Interviewer: The target is a bacterial YHS domain-containing protein: MSIRGIIDRLARAVGAVPPVDRTQRTLTDGSPITPDHRELQPSGQQKAYVVLSSEERSRGFVRPVRRSYVHTGVDPVMDGPVIIRLGKNGCGAATKMSNEIAETYARDPFFYSGTFCVGCGKHFPIGDDGEFMWEDGTKVGT

The starting minibinder is: MKPRAEIEFEKLPSGEFLLEMEIEDKNGNLLQSLRKRFKSLEEAIERINKHLKIFALGIKENDDEELLKIFKEEVEKLEEQIGVKYDYRQ

Folding the sequences together gives this model.
């Protein structure tokens, strides 16, 4: 039994989701990652997208699986009633993603650093300072 | 297997206008999907062309002439619905 197998067995024994192994990655169709996958196409999409492998995604989710996010922008930073940093409006479009990308977010919400807005035709940052919200109001990448 | 394109545009009970667009390849894989609300018909008419351009580019990137034909038919239905001609082709 491998060290990974021991860790997974111990996590399941206590009802925990095992830690993610970010080296277990494929393209969305399950094929190996190609060197040019990040190359932008005229639509603004990447040539291909990297996901966690189907095996790694099956090890358990730490977030709900969500298929759709909205380009809401960034709220202003406030100090009491005072605006100390202006916000930025997003375009308001909802983008739906493939199931493989949605499951990757649910397995590891910190896996990506940005995502595509179909309304703008380009990628923007995610995370605490990101420009996207899930439809339930949670920031994408948190 | 047959590719799919759909464009839906409707006035909601709230008075907003909802645009939904989706394209799938011949294997059923989602290529692009957009849902967006507009506060007025004027805003929608002004903004829809950009979204059509992005979708048309996505279809060309997949080199699928059947999907392009289906998408053009959906755009023509939208143009008839709102009385506007769009220049979305590259």
């Amino acid at each position: 039994m491998s060290i990974r197998g021991i860790i997974d067995r111990l996590a399941r024994a206590v009802g925990a989701v095992p830690p993610v192994d970010r080296t277990q990655r494929t393209l969305t169709d399950g094929s190996p990652i190609t060197p040019d996958h990040r190359e932008l196409q005229p639509s603004g999409q990447q040539k291909a997208y990297v996901v966690l492998s189907s095996e790694e995604r099956s090890r358990g989710f730490v977030r709900p699986v969500r298929r759709s996010y909205v380009h809401t922008g960034v709220d202003p930073v406030m100090d009491g009633p005072v605006i100390i940093r202006l916000g930025k409006n997003g375009c308001g479009a909802a983008t739906k993603m493939s199931n493989e990308i949605a499951e990757t977010y649910a397995r590891d919400p910190f896996f990506y650093s940005g995502t595509f807005c179909v309304g703008c035709g380009k990628h923007f940052p995610i995370g605490d300072d990101g420009e996207f919200m899930w439809e339930d109001g949670t920031k994408v990448g948190t | 297997m047959k590719p799919r394109a759909e464009i839906e545009f409707e006035k909601l009970p709230s008075g907003e206008f909802l645009l939904e667009m989706e394209i799938e390849d011949k294997n059923g894989n989602l290529l692009q999907s957009l849902r967006k609300r507009f506060k007025s018909l004027e805003e929608a008419i002004e903004r829809i062309n950009k979204h059509l351009k992005i979708f048309a580019l996505g279809i060309k990137e997949n080199d699928d002439e059947e999907l392009l034909k289906i998408f053009k038919e959906e755009v023509e239905k939208l143009e008839e619905q709102i009385g506007v001609k769009y220049d979305y082709r590259q």

Every structure described here, and every gain, loss or tie, is computed rather than measured.

Would L to R at binder position 57 be a gain or a loss for binding?

Designer: A large predicted loss. L57, on the binder's first helix, rests against target loop residues P42 and S43. With arginine, the binder has no reliable placement on the target. A long, charged side chain may be a poor partner for the proline ring.

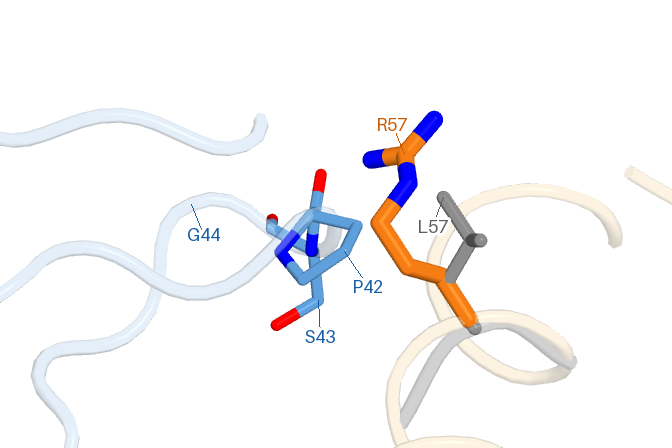
L to R at position 57, overlaid on the baseline pose, with the old side chain gray, the new one orange and target P42, S43 and G44 blue. Only one of the repeated predictions is pictured each time, with dashes for its possible hydrogen bonds; a bond that most other predictions lack is treated as absent in the text.

Interviewer: Does E to T at position 61 reduce binding?

Designer: Yes, predicted binding falls sharply. Binder E61 touches target Q41, P42 and S43, and hydrogen bonds to both the backbone and side chain of S43. The variant yields no trustworthy complex. Threonine is shorter, uncharged and less comfortable in a helix, any of which could matter.

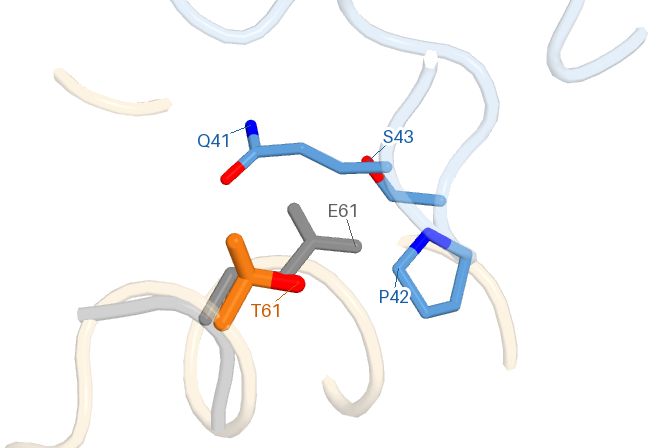
E to T at position 61, overlaid on the baseline pose beside target Q41, P42 and S43.

Interviewer: Is Q to Y at position 32 predicted to improve on the baseline?

Designer: No, it is a big step backward. Q32, on the binder's third strand, lies against target V118. With tyrosine the docking becomes uncertain, perhaps because a rigid ring cannot fit where flexible glutamine does.

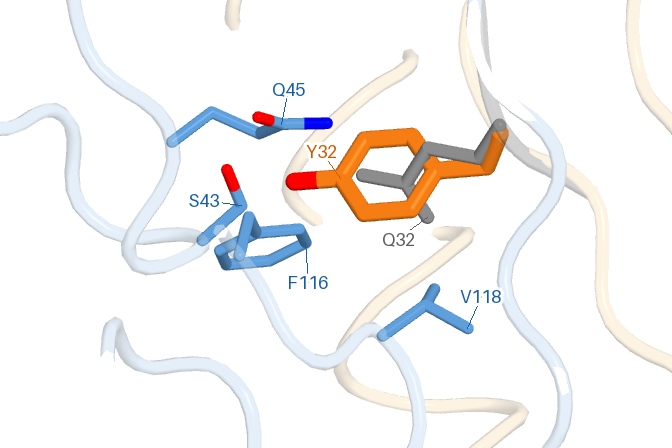
Q to Y at position 32, overlaid on the baseline pose near target S43, Q45, F116 and V118.

Interviewer: Classify binding after R to F at position 35: increased, decreased or unchanged.

Designer: Greatly decreased, by prediction. Binder R35 sits against target A94, pairs with it backbone to backbone, and forms a salt bridge with target E135. Phenylalanine cannot supply that positive charge, which may be why no dependable arrangement emerges.

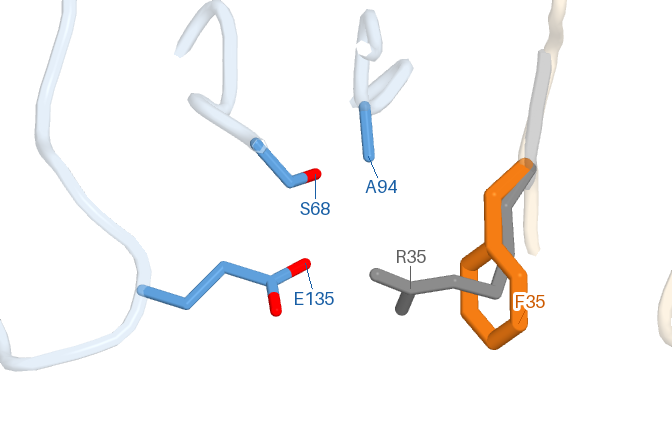
R to F at position 35, overlaid on the baseline pose near target S68, A94 and E135.

Interviewer: Would S to A at position 33 be a gain or a loss?

Designer: A large predicted gain, and this variant becomes the baseline. Binder S33 already touches target K96. Alanine keeps that contact and adds a hydrogen bond between the two backbones. Its methyl group cannot make that bond, so removing the hydroxyl probably helps indirectly, letting the strands pair more closely.

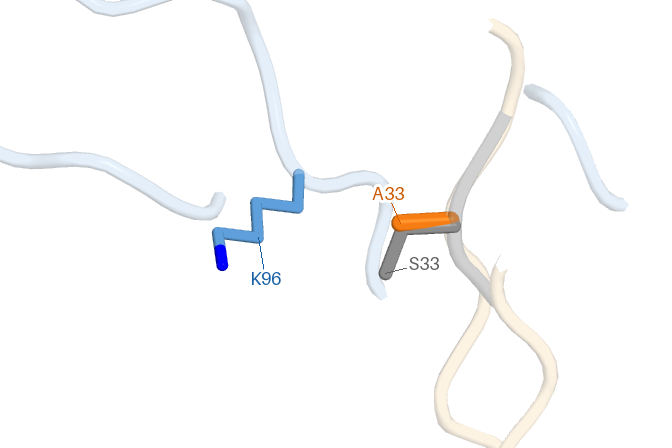
S to A at position 33, with target K96.

Interviewer: Does E to D at position 61 reduce binding?

Designer: No, it increases predicted binding, and the edit joins A33 in the baseline. Aspartate gives up contact with target P42 but still touches Q41 and hydrogen bonds to the backbone and side chain of S43. Binder I54 also comes against target C120. The shorter acid may let the helix settle better.

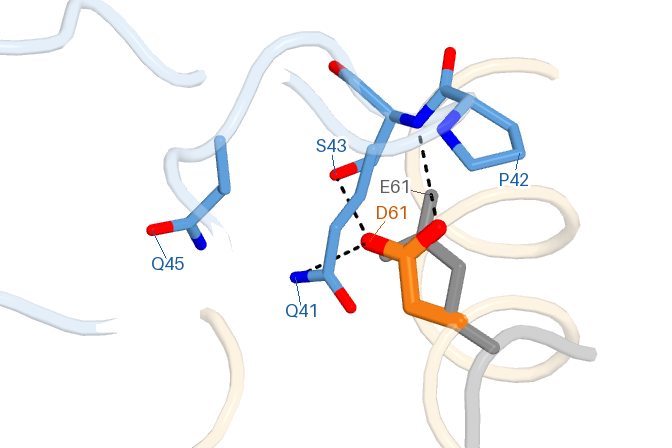
E to D at position 61, with target Q41, P42, S43 and Q45.

Interviewer: Is L to H at position 57 expected to be an improvement?

Designer: No, it is much worse. Histidine meets target P42 and S43 just as leucine does, so the contacts do not explain the drop. Its polar ring may suit that surface less well.

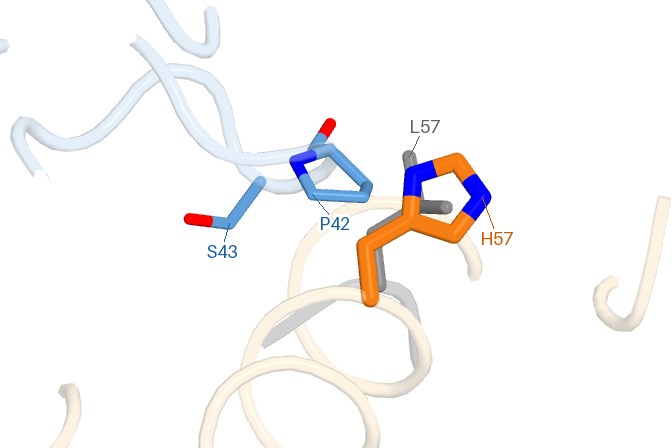
L to H at position 57, with target P42 and S43.

Interviewer: How would you classify the effect of Q to T at position 32?

Designer: Modelled binding is strongly decreased. Threonine only grazes target V118, which glutamine lies against. Binder I54 shifts from target C120 to V118, and binder L31 loses its backbone hydrogen bond to target Q45. A short, branched side chain seems to leave this space underfilled and disturb its neighbours.

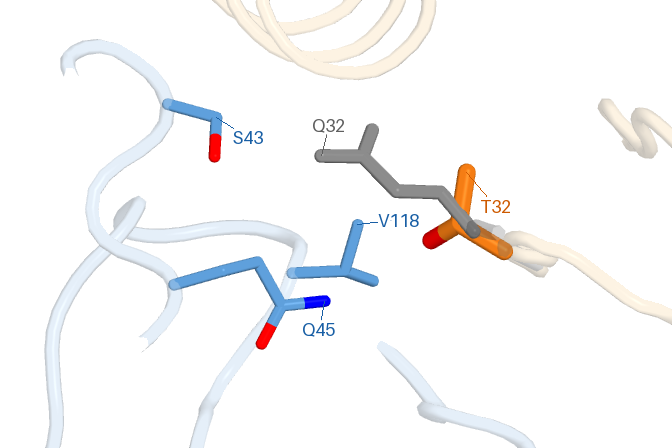
Q to T at position 32, with target S43, Q45 and V118.

Interviewer: Would D to N at position 61 be a gain or a loss?

Designer: A heavy predicted loss. Aspartate hydrogen bonds to target S43, whereas the asparagine variant cannot be placed with confidence. The two side chains are nearly the same size, which suggests that the negative charge matters, perhaps by strengthening those bonds. That also fits threonine's poor showing here.

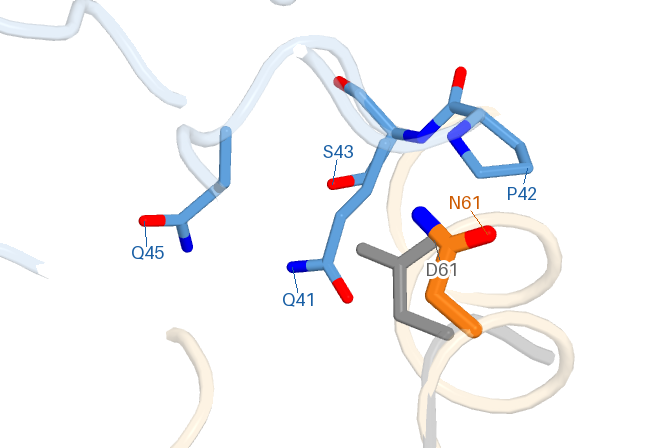
D to N at position 61, overlaid on the baseline pose beside target Q41, P42, S43 and Q45.

Interviewer: Does L to Y at position 57 reduce binding?

Designer: Yes, substantially, in the prediction. Tyrosine keeps leucine's contacts with target P42 and S43, but binder D61 loses its hydrogen bond to the S43 backbone. D61 is one helical turn away, so the larger ring may nudge it out of register with the loop.

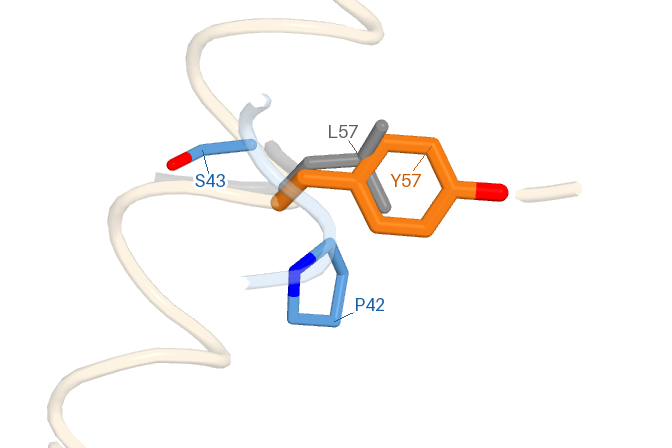
L to Y at position 57, with target P42 and S43.

Interviewer: Is L to F at position 30 predicted to beat the baseline?

Designer: No, it falls far behind. L30, in a binder loop, nestles against target K96 and M97. Phenylalanine finds no lasting contact, and the bond from binder L31's backbone to target Q45 disappears. Being hydrophobic is apparently not enough without a matching shape.

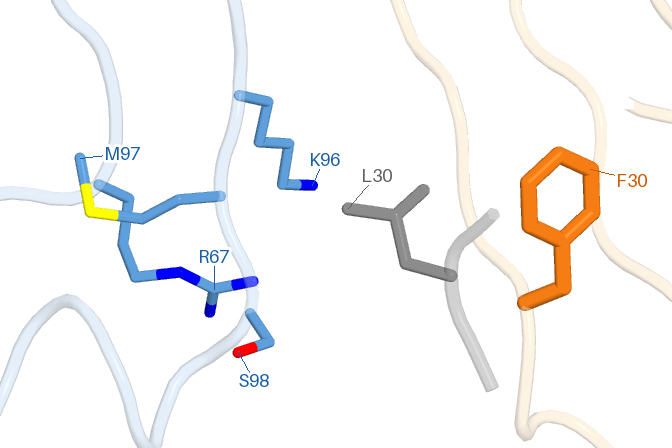
L to F at position 30, with target R67, K96, M97 and S98.

Interviewer: With L to S at position 57, is binding increased, decreased or unchanged?

Designer: Predicted binding is much decreased, and the binder's position is left unresolved. Small, polar serine probably cannot cover target P42 and S43 as leucine does. Together with arginine, histidine and tyrosine, it points to a preference for a medium-sized aliphatic side chain.

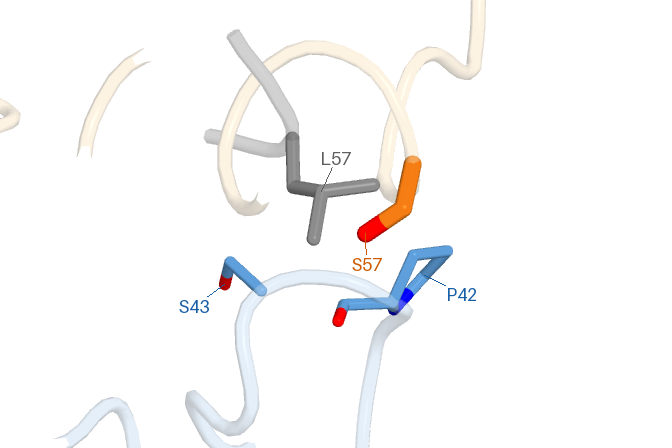
L to S at position 57, overlaid on the baseline pose beside target P42 and S43.

Interviewer: Would Q to M at position 32 be a gain or a loss?

Designer: A predicted gain, carried into the baseline alongside A33 and D61. Methionine keeps the contact with target V118 and also reaches Q45 and F116. Binder H51 gains a hydrogen bond to the backbone of target G119, although binder D61 loses its bond to the target S43 backbone. Unlike tyrosine or threonine, methionine shares glutamine's slender reach, and its nonpolar end likely suits valine and phenylalanine better.

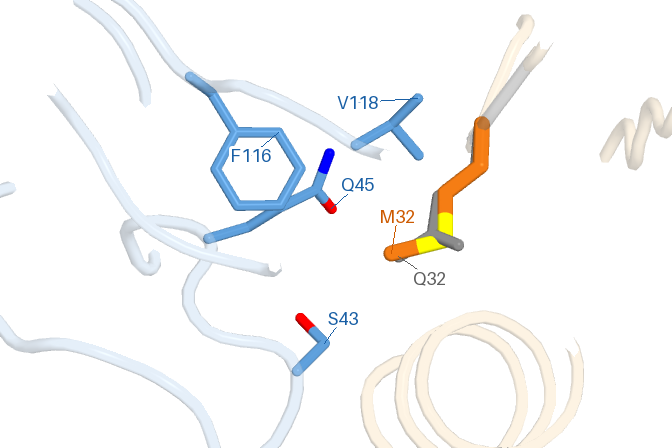
Q to M at position 32, with target S43, Q45, F116 and V118.

Interviewer: Does L to I at position 31 reduce binding?

Designer: No, predicted binding holds about level, and the baseline keeps leucine. Both residues bond to target Q45 through their backbone, which may explain the tolerance. Binder E22 gains a salt bridge with target K96, while binder H51 loses its bond to target G119.

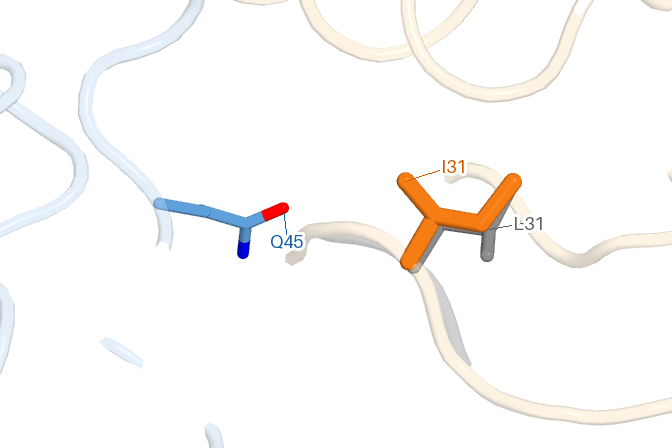
L to I at position 31, with target Q45.

Interviewer: Is F to W at position 55 expected to be an improvement?

Designer: No, a major setback. F55, on the binder's first helix, presses against target V118, as do binder M32 and L34. Tryptophan gives no convincing complex, possibly because its larger ring crowds that cluster.

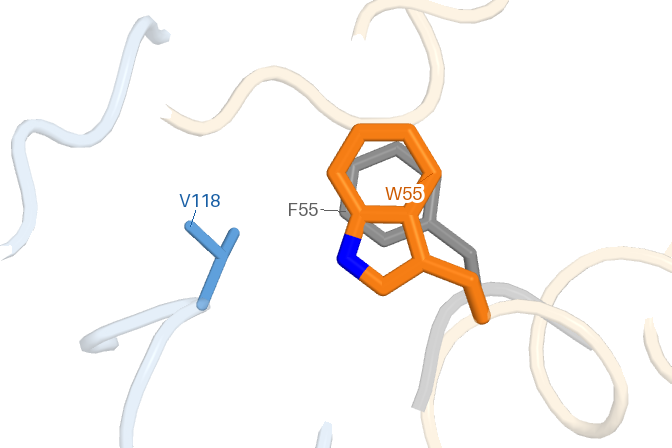
F to W at position 55, overlaid on the baseline pose beside target V118.

Interviewer: Classify the effect of L to G at position 31.

Designer: Computed binding is sharply decreased. Leucine's backbone hydrogen bond to target Q45 gives way to a faint touch. Glycine has the backbone atoms for that bond, but its flexibility probably loosens a strand that leucine or isoleucine holds in shape.

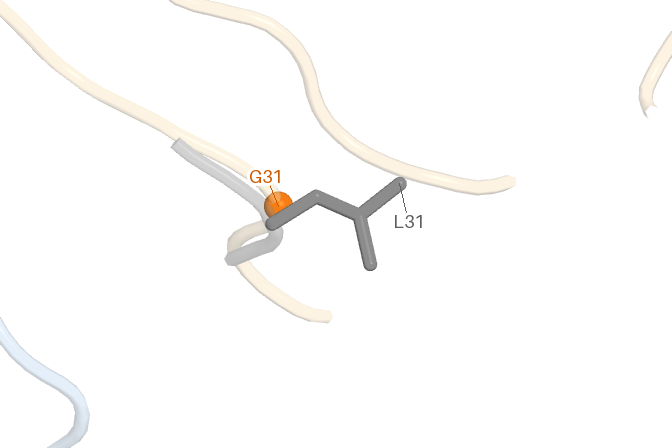
L to G at binder position 31.

Interviewer: Which design ranks best overall?

Designer: The one combining Q to M at position 32, S to A at position 33 and E to D at position 61. It is predicted to bind far better than the start, with a confidently modelled interface.

Its sequence is: MKPRAEIEFEKLPSGEFLLEMEIEDKNGNLLMALRKRFKSLEEAIERINKHLKIFALGIKDNDDEELLKIFKEEVEKLEEQIGVKYDYRQ

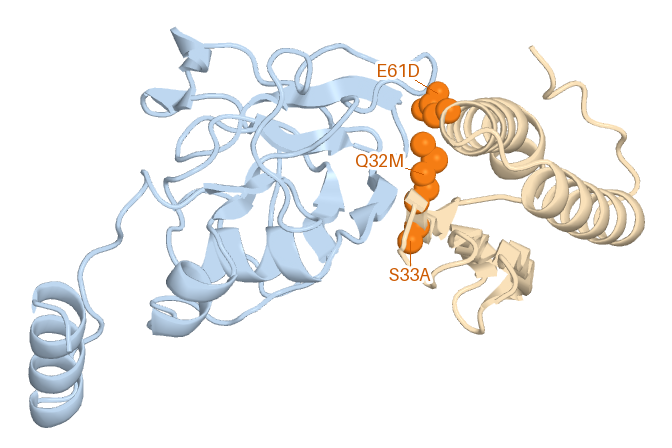
The whole final complex, with the target pale blue, the binder pale orange and the edited side chains M32, A33 and D61 as orange spheres.

Interviewer: What does this target want from a binder?

Designer: The predictions favor a binder strand that pairs with the target's own, with A33 opposite target K96 and R35 opposite target A94, where its positive charge reaches target E135. Leading into that strand, they favor leucine at position 30 against target K96 and M97, and leucine or isoleucine at 31 to support the backbone bond to target Q45.

Around target V118 they favor closely fitted nonpolar side chains: flexible methionine at binder position 32 and phenylalanine at 55. Binder L34, K36, K50, H51 and I54 also line the interface, though no variant tests them. At the target's Q41 to S43 loop, they favor leucine at binder position 57 and an acid at 61, with aspartate ahead of glutamate.

They argue against aromatic rings at positions 30, 32, 35 and 57, tryptophan at 55, glycine at 31, threonine at 32, charged or polar residues at 57, and neutral replacements for the acid at 61.